# Reading a nanobody interface with ribosomal RNA small subunit methyltransferase G

The target is ribosomal RNA small subunit methyltransferase G from Actinomycetota, possibly a single domain of it.

Target sequence: MAAGVVSALARLDAALGLGLPASADDRLRRFEVLLRERALPYGLIAETDSGRIWERHVLDCLRAAAVVEPTDRAAYDLGSGAGLPGVVVAIARPGLEVLLVESRRRRAAFLELAAEQLELPNVTVVGRRVEDLGDRVDLCFARALAPLQRSWAMARRLLRPGGRLVYFAGRGSRAPERLLGAVSIRLLETSVLERSGPLVIMTQQ

The binder is a 115-residue nanobody, starting from: QLQLVESGGGLVQAGGSMRLSCAASRNIADDFVGWHRQAPGKQRELVAKISSDKAMYADSVKGRFTISRDNTKNTVYLQMNSLKVEDTAVYYCAARGKGRAGKYWGQGTQVTVSS

Backbone model:
């Protein structure tokens, strides 16, 4: 019985009201396999995470899907790396177009493989640096990109008014009281993932 | 500065087939080109995308729809088979240059599937 794995996903879905598409479980598990078999040996995720890929990476990233609104059309995953969180969000939200921004050729190649093997038509790999992007979108994701204030500065330029940055913060983190240009700052937390810090959601004016 | 013109829509009985065309005003061989649809009262959704002759499909149409491209005619096609009433929508062609988030959109063509 794989109740622990199914239970954690089901508990997270219930806790955050994700409403996952029917095929999400299968696609998330196939992504875990790609992370273990391709990303890990290529150094795209830390060797110390090898025993915890499902919870540490896949479920951790899945929380960002809760921030996606029905009217959101496009998102950047800034410095996507191994596709965390962008691939996970794309699986959970097939109506959102997710652009995986990654300038490193080897990393971009892994992202192309993942999009193809997981059959994700809503994913596009953008092999450019974040500073070279010029189009505005509804959402940006930042996970292991830069400290919060710098990530916000990078994202602001790329967000439409009312757009949001979803930032993956460390355990014990608090939302800053103010950020230049942010009309709201809020946290998303869940007890299902005890070892994760909150998501900090910042809305562009 | 890209214009896209859809054609081929109309009325069709459930179980039938229809082919949509999207004619582009310039070469789109290096673009990501997709078909989207919007049913009344629903959000626009991506149906199919083609990039470098690789095609991908939404789960709702997989196995029934085929996207293809003729670069000599700057045209992208959507072959729709085994049509269902729920496929009724306005279908839009969209293209996006490499590295861009912004899209150029056609004006759409109505597809109505009757029972």
């Amino acid at each position: 019985m794989a109740a622990g794995v199914v239970s954690a996903l089901a508990r997270l879905d219930a806790a955050l009201g994700l409403g996952l598409p029917a095929s999400a479980d299968d696609r998330l598990r196939r992504f875990e396999v790609l992370l273990r078999e391709r990303a890990l040996p290529y150094g795209l995720i830390a060797e110390t995470d090898s025993g915890r890929i499902w919870e540490r990476h896949v479920l951790d990233c899945l929380r960002a899907a809760a921030v996606v609104e029905p009217t959101d059309r496009a998102a950047y995953d800034l410095g996507s790396g191994a596709g965390l969180p962008g691939v996970v969000v794309a699986i959970a939200r097939p109506g959102l177009e997710v652009l995986l921004v990654e300038s490193r050729r080897r990393r971009a190649a892994f992202l192309e493989l993942a999009a193809e093997q997981l059959e994700l038509p809503n994913v596009t790999v953008v092999g450019r640096r974040v500073e070279d992007l010029g189009d505005r979108v509804d959402l940006c994701f930042a996970r292991a990109l830069a400290p919060l204030q710098r990530s916000w500065a990078m994202a602001r330029r790329l967000l439409r008014p009312g757009g949001r940055l979803v930032y993956f913060a460390g355990r014990g983190s608090r939302a800053p009281e103010r950020l230049l240009g942010a009309v709201s700052i809020r946290l998303l937390e869940t007890s299902v993932l005890e070892r994760s810090g909150p998501l900090v959601i910042m809305t562009q004016q | 500065q890209l214009q896209l013109v859809e054609s081929g829509g109309g009325l069709v009985q459930a179980g039938g087939s229809m082919r949509l065309s999207c004619a582009a005003s310039r070469n789109i061989a290096d673009d990501f080109v997709g078909w989207h649809r919007q049913a009344p009262g629903k959000q626009r959704e991506l149906v199919a995308k083609i990039s470098s002759d690789k095609a991908m499909y939404a789960d709702s149409v997989k196995g029934r729809f085929t996207i293809s491209r003729d670069n000599t005619k700057n045209t992208v096609y959507l072959q729709m088979n085994s049509l269902k009433v729920e496929d009724t929508a306005v279908y839009y062609c969209a293209a996006r240059g490499k590295g861009r988030a912004g899209k150029y959109w056609g004006q759409g063509t109505q597809v109505t599937v009757s029972s």

Numbering runs sequentially along each chain and follows no antibody scheme. The target site includes a helix carrying E112 and E116, a loop around P121, a strand from V123 to V126, and nearby E97, R128 and D135. All structures and binding effects described here are computed predictions, not laboratory measurements.

Each mutant is built on the current lead, the best design so far, and its mutations carry forward only if it replaces that lead. Mutations are always in the binder, whose variable loops are CDR1, CDR2 and CDR3.

## K54Y and R96Q

K54 in CDR2 forms a salt bridge with target E116, while R96 in CDR3 pairs with target E97 and hydrogen-bonds to T124. The mutant's predicted interaction loses a great deal of strength against the starting design. It has no reliable placement on the target, plausibly because both positions give up a positive charge facing an acid.

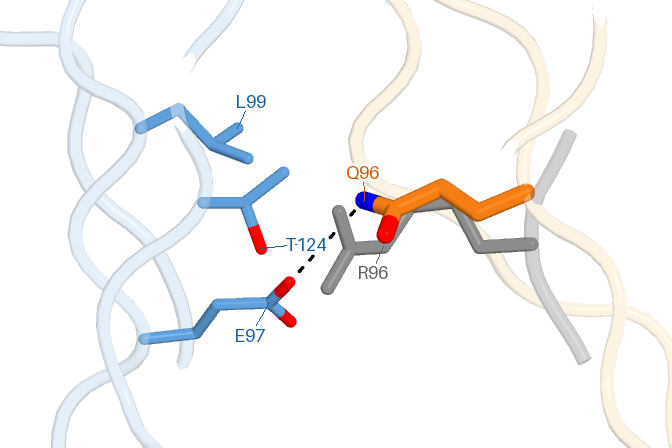
R96Q beside target E97, L99 and T124, with the old side chain gray, the new one orange and target residues blue. In every panel, a dashed line is a polar contact in that particular model; the discussion ignores those that don't recur across predictions.

## G99Y and K103E

In CDR3, the G99 backbone hydrogen-bonds to target R128, and K103 pairs with target E97. After these mutations, the predicted affinity is lower. Y99 lies against target V126 and R128. E103 finds a salt bridge with target R73 but sits near E97, where repulsion may outweigh the gains.

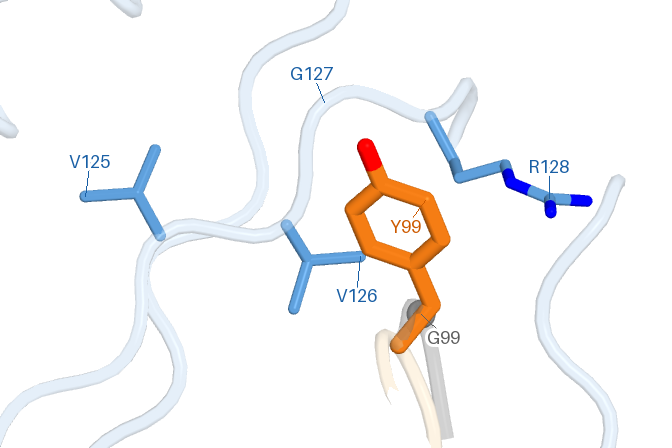
G99Y beside target V125 through R128.

## F32H, K49L, K54Y and R96Y

F32 in CDR1 rests on target T124, and K49 in CDR2 hydrogen-bonds to the target backbone at P121 and V123. K54 and R96 pair with target E116 and E97. Together, the mutations give a severely compromised predicted affinity. No dependable pose emerges; removing so much positive charge is a likely cause, though no single mutation can be blamed.

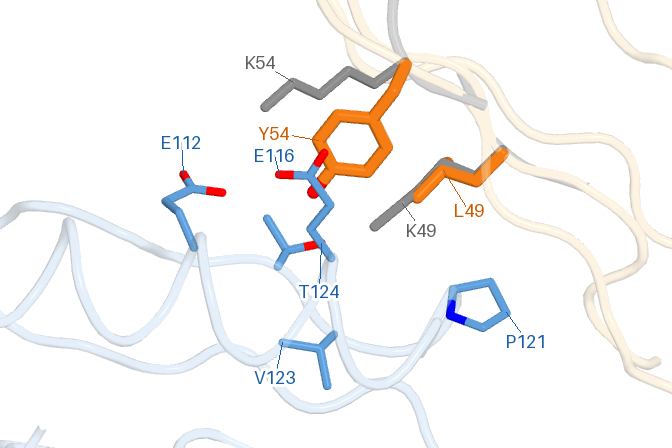
K54Y and K49L, overlaid on the earlier pose, near target E116, P121 and V123.

## Y57M and G99V

Y57 in CDR2 grazes target P121, and G99 bonds through its backbone to target R128. The modelled interaction is far weaker than the current lead's. M57 still grazes P121, and V99 keeps the backbone bond while leaning on R128. Binder R96 loses its hydrogen bond to target T124, but these changes hardly explain so large a drop.

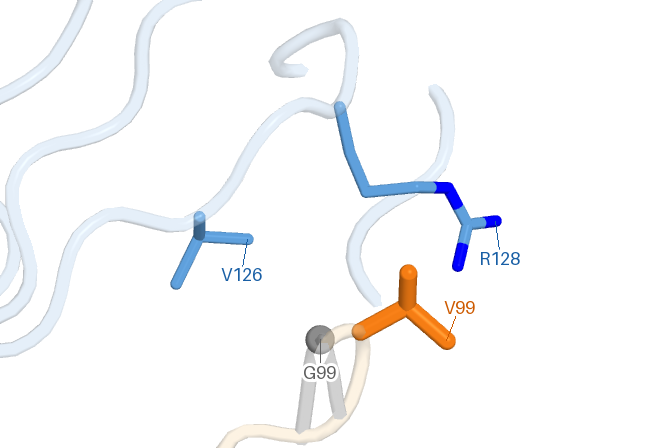
G99V beside target V126 and R128.

## K49N, K54E, Y57D and A101V

K49 bonds to the target backbone, K54 pairs with target E116, and Y57 skims target P121. A101 in CDR3 nestles against target Y76, L99 and D135. With these mutations, the computed affinity is much lower, and the binder's position is uncertain. New acids near target E116 could cause repulsion, while N49 may be too short to reach the backbone.

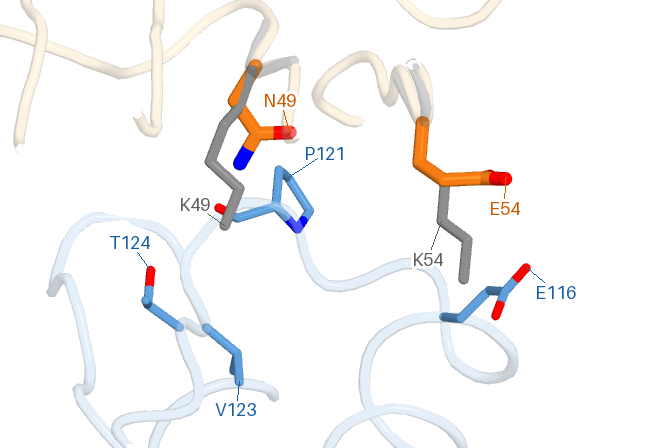
K49N and K54E, overlaid on the earlier pose, near target E116, P121 and V123.

## D53G and G99D

D53 in CDR2 has no lasting target contact, and G99 offers target R128 only its backbone. These mutations improve the predicted affinity, and the mutant becomes the current lead. D99 forms a salt bridge with R128 and lies against it and target V126. Since G53 also stays clear of the target, the new charge pair is the likelier explanation.

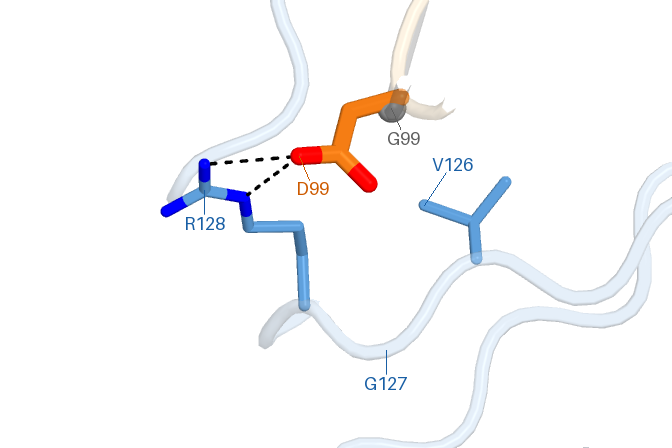
G99D beside target V126, G127 and R128.

## D31L, G53D and G102L

D31 in CDR1 and G53 lack steady contacts, while G102 in CDR3 now just brushes target D135. The predicted interaction keeps roughly the strength of the current lead, which stays. L102 rests on D135 and makes a backbone hydrogen bond to it. Restoring D53 at no net cost hints that D99 drove the previous gain, although the other mutations could mask an effect.

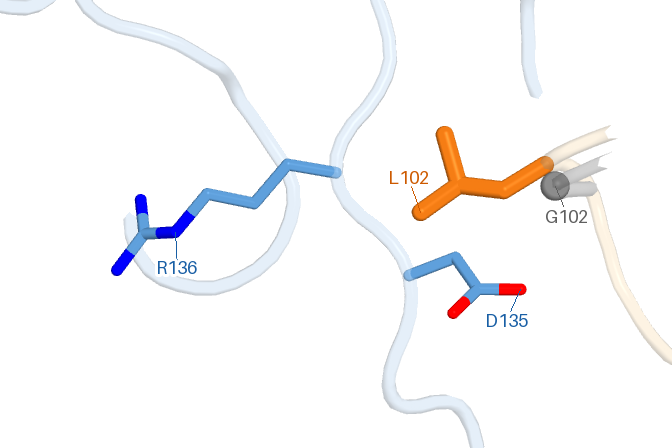
G102L beside target D135 and R136.

## F32I, A55P and K103Y

F32 touches target T124, A55 in CDR2 has no regular partner, and K103 pairs with target E97. After these mutations, the expected affinity is higher, and all three carry forward. I32 retains the T124 contact, P55 makes none, and Y103 both hydrogen-bonds to E97 and lies against it, perhaps a better fit than charge alone. Binder K54 loses its salt bridge to target E116, suggesting that this pair is dispensable.

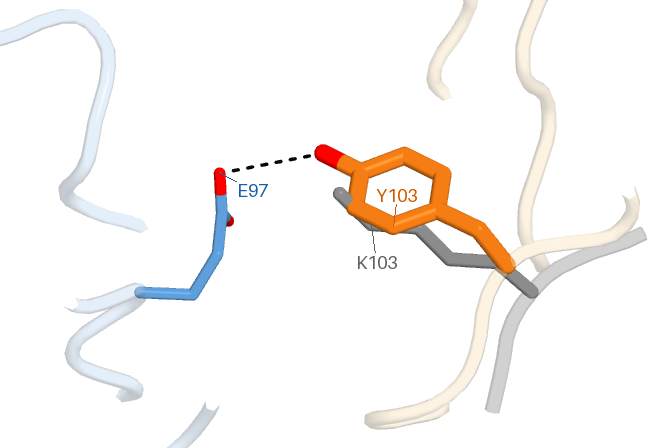
K103Y beside target E97.

## I32Y and D99W

I32 sits against target T124, and D99 against target V126 and R128. Introduced together, the aromatic residues compromise the predicted affinity. Y32 still meets T124, and W99 spreads over target V126, G127 and R128. Broader coverage probably cannot replace an acid beside that arginine, though Y32 may contribute.

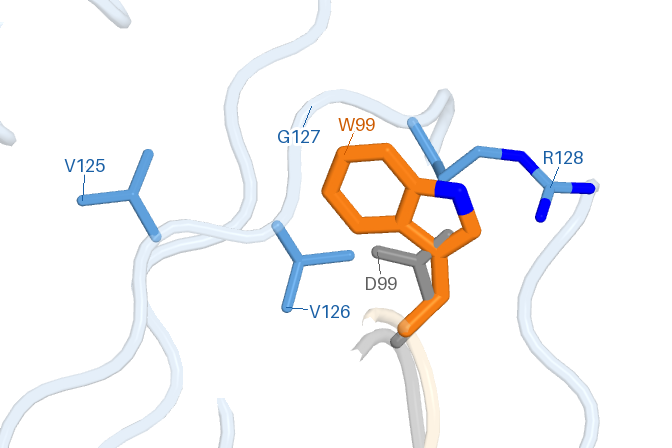
D99W beside target V125 through R128.

## K98Y and R100N

In CDR3, K98 lightly touches target T124 and V126, while R100 forms a salt bridge with target D135. The modelled interaction loses much of its strength against the current lead. Y98 remains peripheral, N100 only skims target L99 and D135, and binder D99 slips off target V126. Losing the charge pair with D135 is a plausible cause.

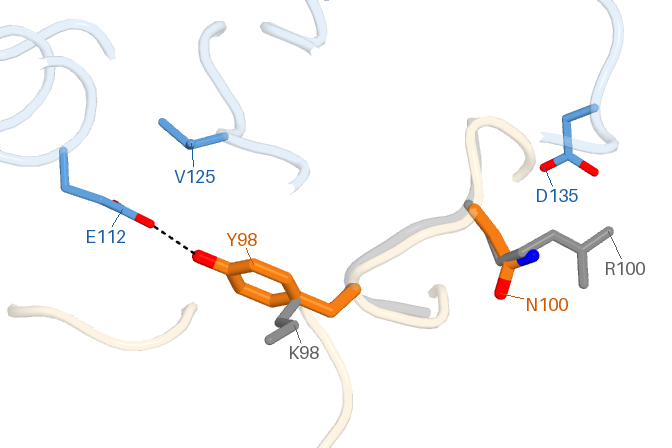
K98Y and R100N near target E112, V125 and D135.

## K49W, M56V, K98M and R100L

K49 bonds to the target backbone, and M56 in CDR2 lies across target E116, L120 and P121. K98 grazes the target strand, and R100 pairs with target D135. After these mutations, the predicted affinity is far lower, with no trustworthy pose. The hydrophobic replacements presumably cannot reproduce the polar contacts, and valine lacks methionine's reach.

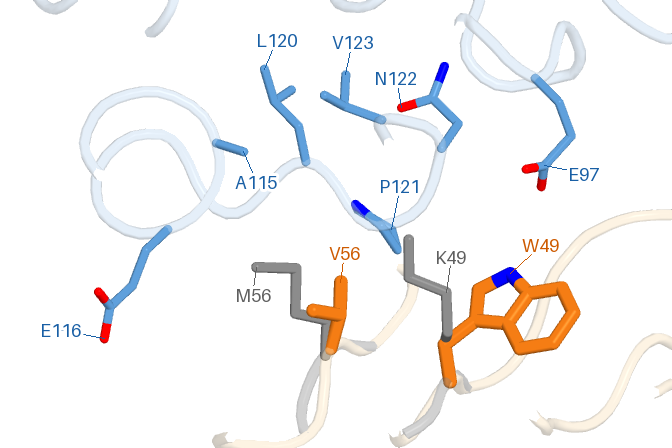
K49W and M56V, overlaid on the earlier pose, near target E116, L120, P121 and V123.

## R96W and A101S

R96 links target E97 and T124, while A101 fits against target L99 and D135. The mutations leave the computed affinity badly compromised. The binder shifts: W96 meets L99 and D135, S101 scarcely reaches D135, and binder R100 loses its salt bridge. The bulky ring may displace the loop as well as abandoning E97.

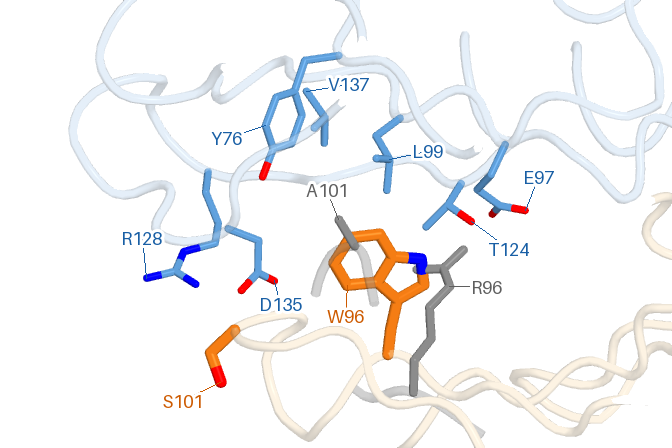
R96W and A101S near target E97, L99, T124 and D135.

## I28T, D31Y, S51Y and G102N

I28 and D31 in CDR1, S51 in CDR2 and G102 all lack persistent target contacts in the current lead. The mutant's predicted interaction gains strength, and it becomes the current lead.

Of the new residues, only N102 engages the target, resting on D135 and hydrogen-bonding to it, as suits an amide beside a carboxylate. Binder K98 also settles against target T124, and binder M56 trades target E116 for E119. N102 is the most direct explanation, but the others could help by shaping the loops.

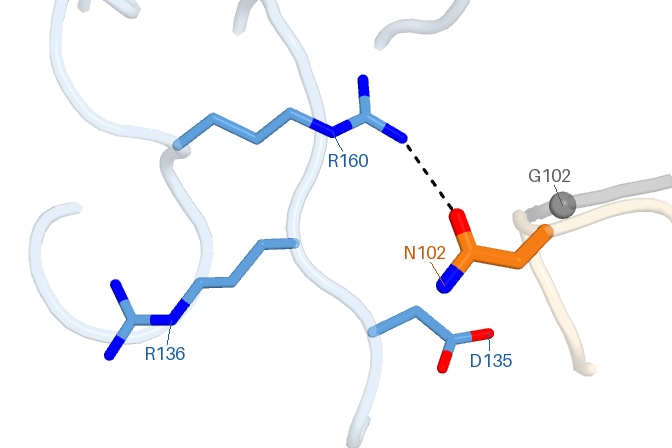
G102N beside target D135, R136 and R160.

## M56G, Y57F, K98E and Y103I

M56 covers target E119, L120 and P121, with Y57 brushing P121. K98 now pairs with target E112, and Y103 bonds to target E97. After these mutations, the expected affinity is much lower. G56 and F57 only graze P121, E98 loses the salt bridge, and I103 makes no steady contact. Lost packing and reversed charge probably both matter.

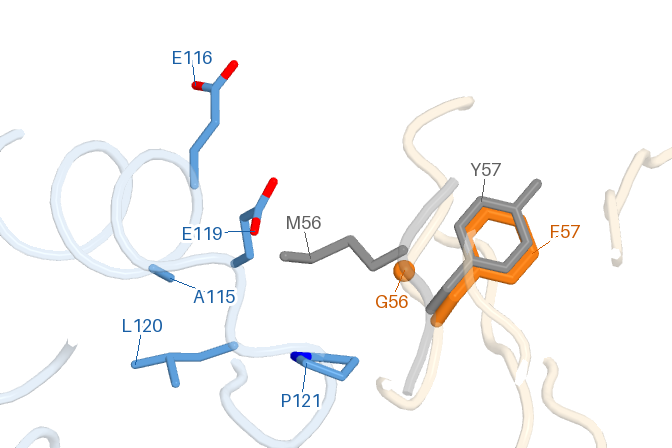
M56G and Y57F near target E116, E119, L120 and P121.

## A101N and Y103T

A101 sits against target D135 and bonds to it through the backbone, while Y103 engages target E97. This pair of mutations greatly compromises the modelled affinity. N101 makes only glancing contacts around target R128 and D135, and T103 leaves E97. Asparagine may be too large for its position and threonine too short; new contacts from binder Y51 to target E112 do not compensate.

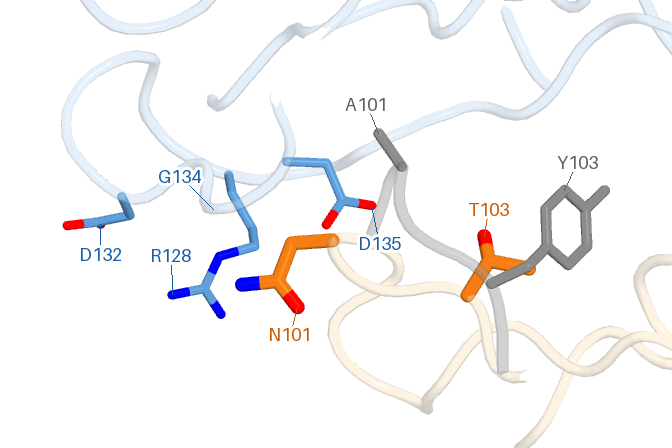
A101N and Y103T near target R128, D132, G134 and D135, with the old binder overlaid on the new pose.

## A58K, R96K and K98F

A58 in CDR2 skims target P121. R96 and K98 pair with target E97 and E112 respectively, and both touch target T124. The predicted interaction weakens sharply against the current lead. K58 remains marginal, K96 keeps the E97 bridge without the T124 hydrogen bond, and F98 cannot pair with E112. Arginine's wider hydrogen-bonding reach may matter, but its effect is inseparable here from losing K98.

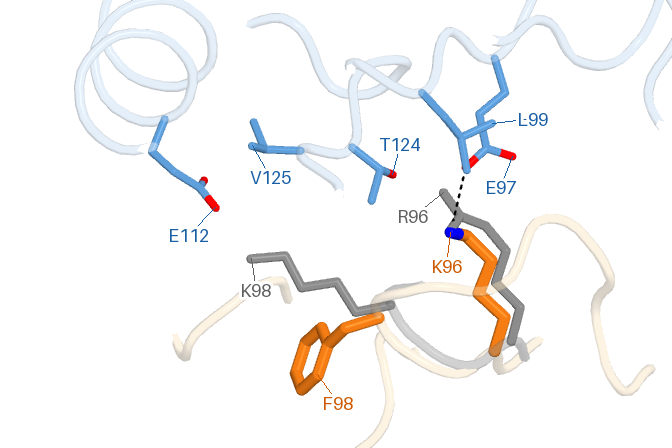
K98F and R96K near target E97, E112 and T124.

## I32L and R100Y

I32 rests on target T124, and R100 pairs with target D135. After these mutations, the computed affinity is far lower. The pose shifts, with Y100 lying on target T124 and V126 and bonding to the V125 backbone, while L32 hardly reaches T124. Binder R96 loses its T124 bond and K98 its E112 bridge, so the tyrosine's contacts seem to come at its neighbours' expense.

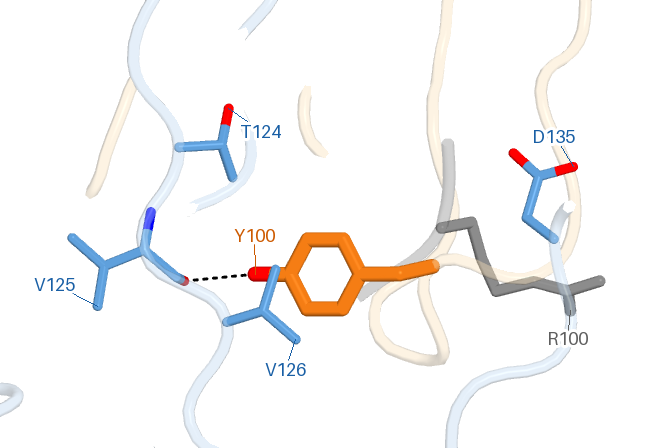
R100Y near target T124, V125, V126 and D135.

## Y57H and N102L

Y57 grazes target P121, and N102 hydrogen-bonds to target D135. With both mutations, the predicted affinity is approximately conserved, and the current lead stays. H57 remains peripheral, L102 touches D135 without the hydrogen bond, and binder A101 regains contact with target L99. That bond therefore appears replaceable, perhaps by packing.

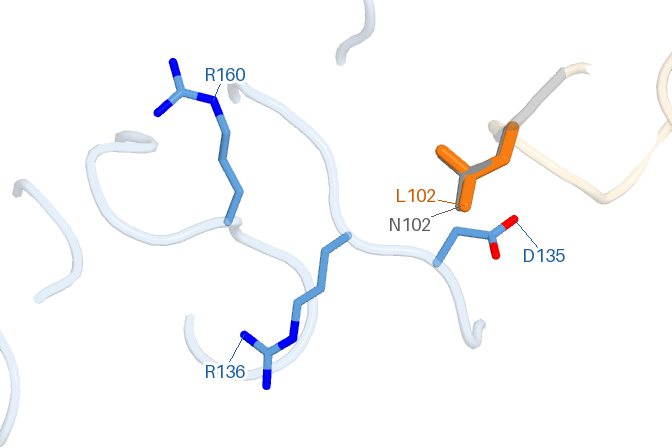
N102L beside target D135, R136 and R160.

## The resulting design

The best design carries I28T, D31Y, F32I, S51Y, D53G, A55P, G99D, G102N and K103Y. It is predicted to bind far better than the starting nanobody, with a confidently modelled interface.

Final sequence: QLQLVESGGGLVQAGGSMRLSCAASRNTADYIVGWHRQAPGKQRELVAKIYSGKPMYADSVKGRFTISRDNTKNTVYLQMNSLKVEDTAVYYCAARGKDRANYYWGQGTQVTVSS

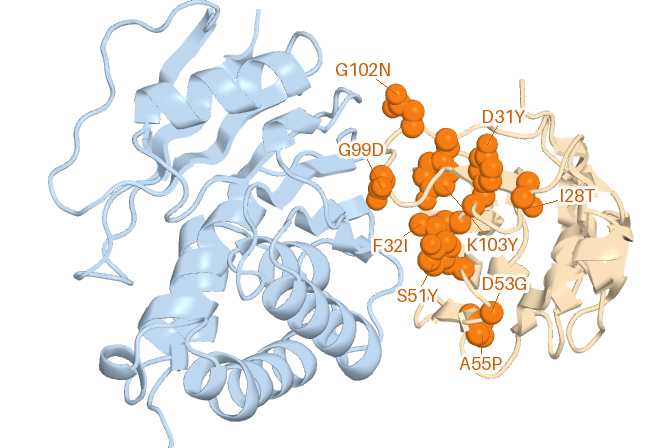
The whole final complex, with the target pale blue, the binder pale orange and side chains that differ from the start as orange spheres.

## What this target wants from a binder

The predictions favor a CDR3 whose charges complement the site: binder R96 against target E97 and T124, K98 against E112, R100 against D135, and acidic D99 against R128. They also favor a small alanine at binder position 101 and a tyrosine at 103 that reaches target E97. Position 102 accepts asparagine or leucine.

Elsewhere, the favored designs keep binder K49 bonded to the target backbone, a long hydrophobic M56 over the target's P121 loop, and hydrophobic I32 on target T124. Framework residues L46, D59 and K62 meet target P121, R27 and E119 respectively, but their importance is untested.

The predictions disfavor removing the basic residues at binder positions 49, 96, 98 and 100, placing acids beside target acids, shortening 56 or 103, and exchanging CDR3 charge pairs for aromatic bulk. Because every mutant combines mutations, these preferences are inferences from recurring patterns.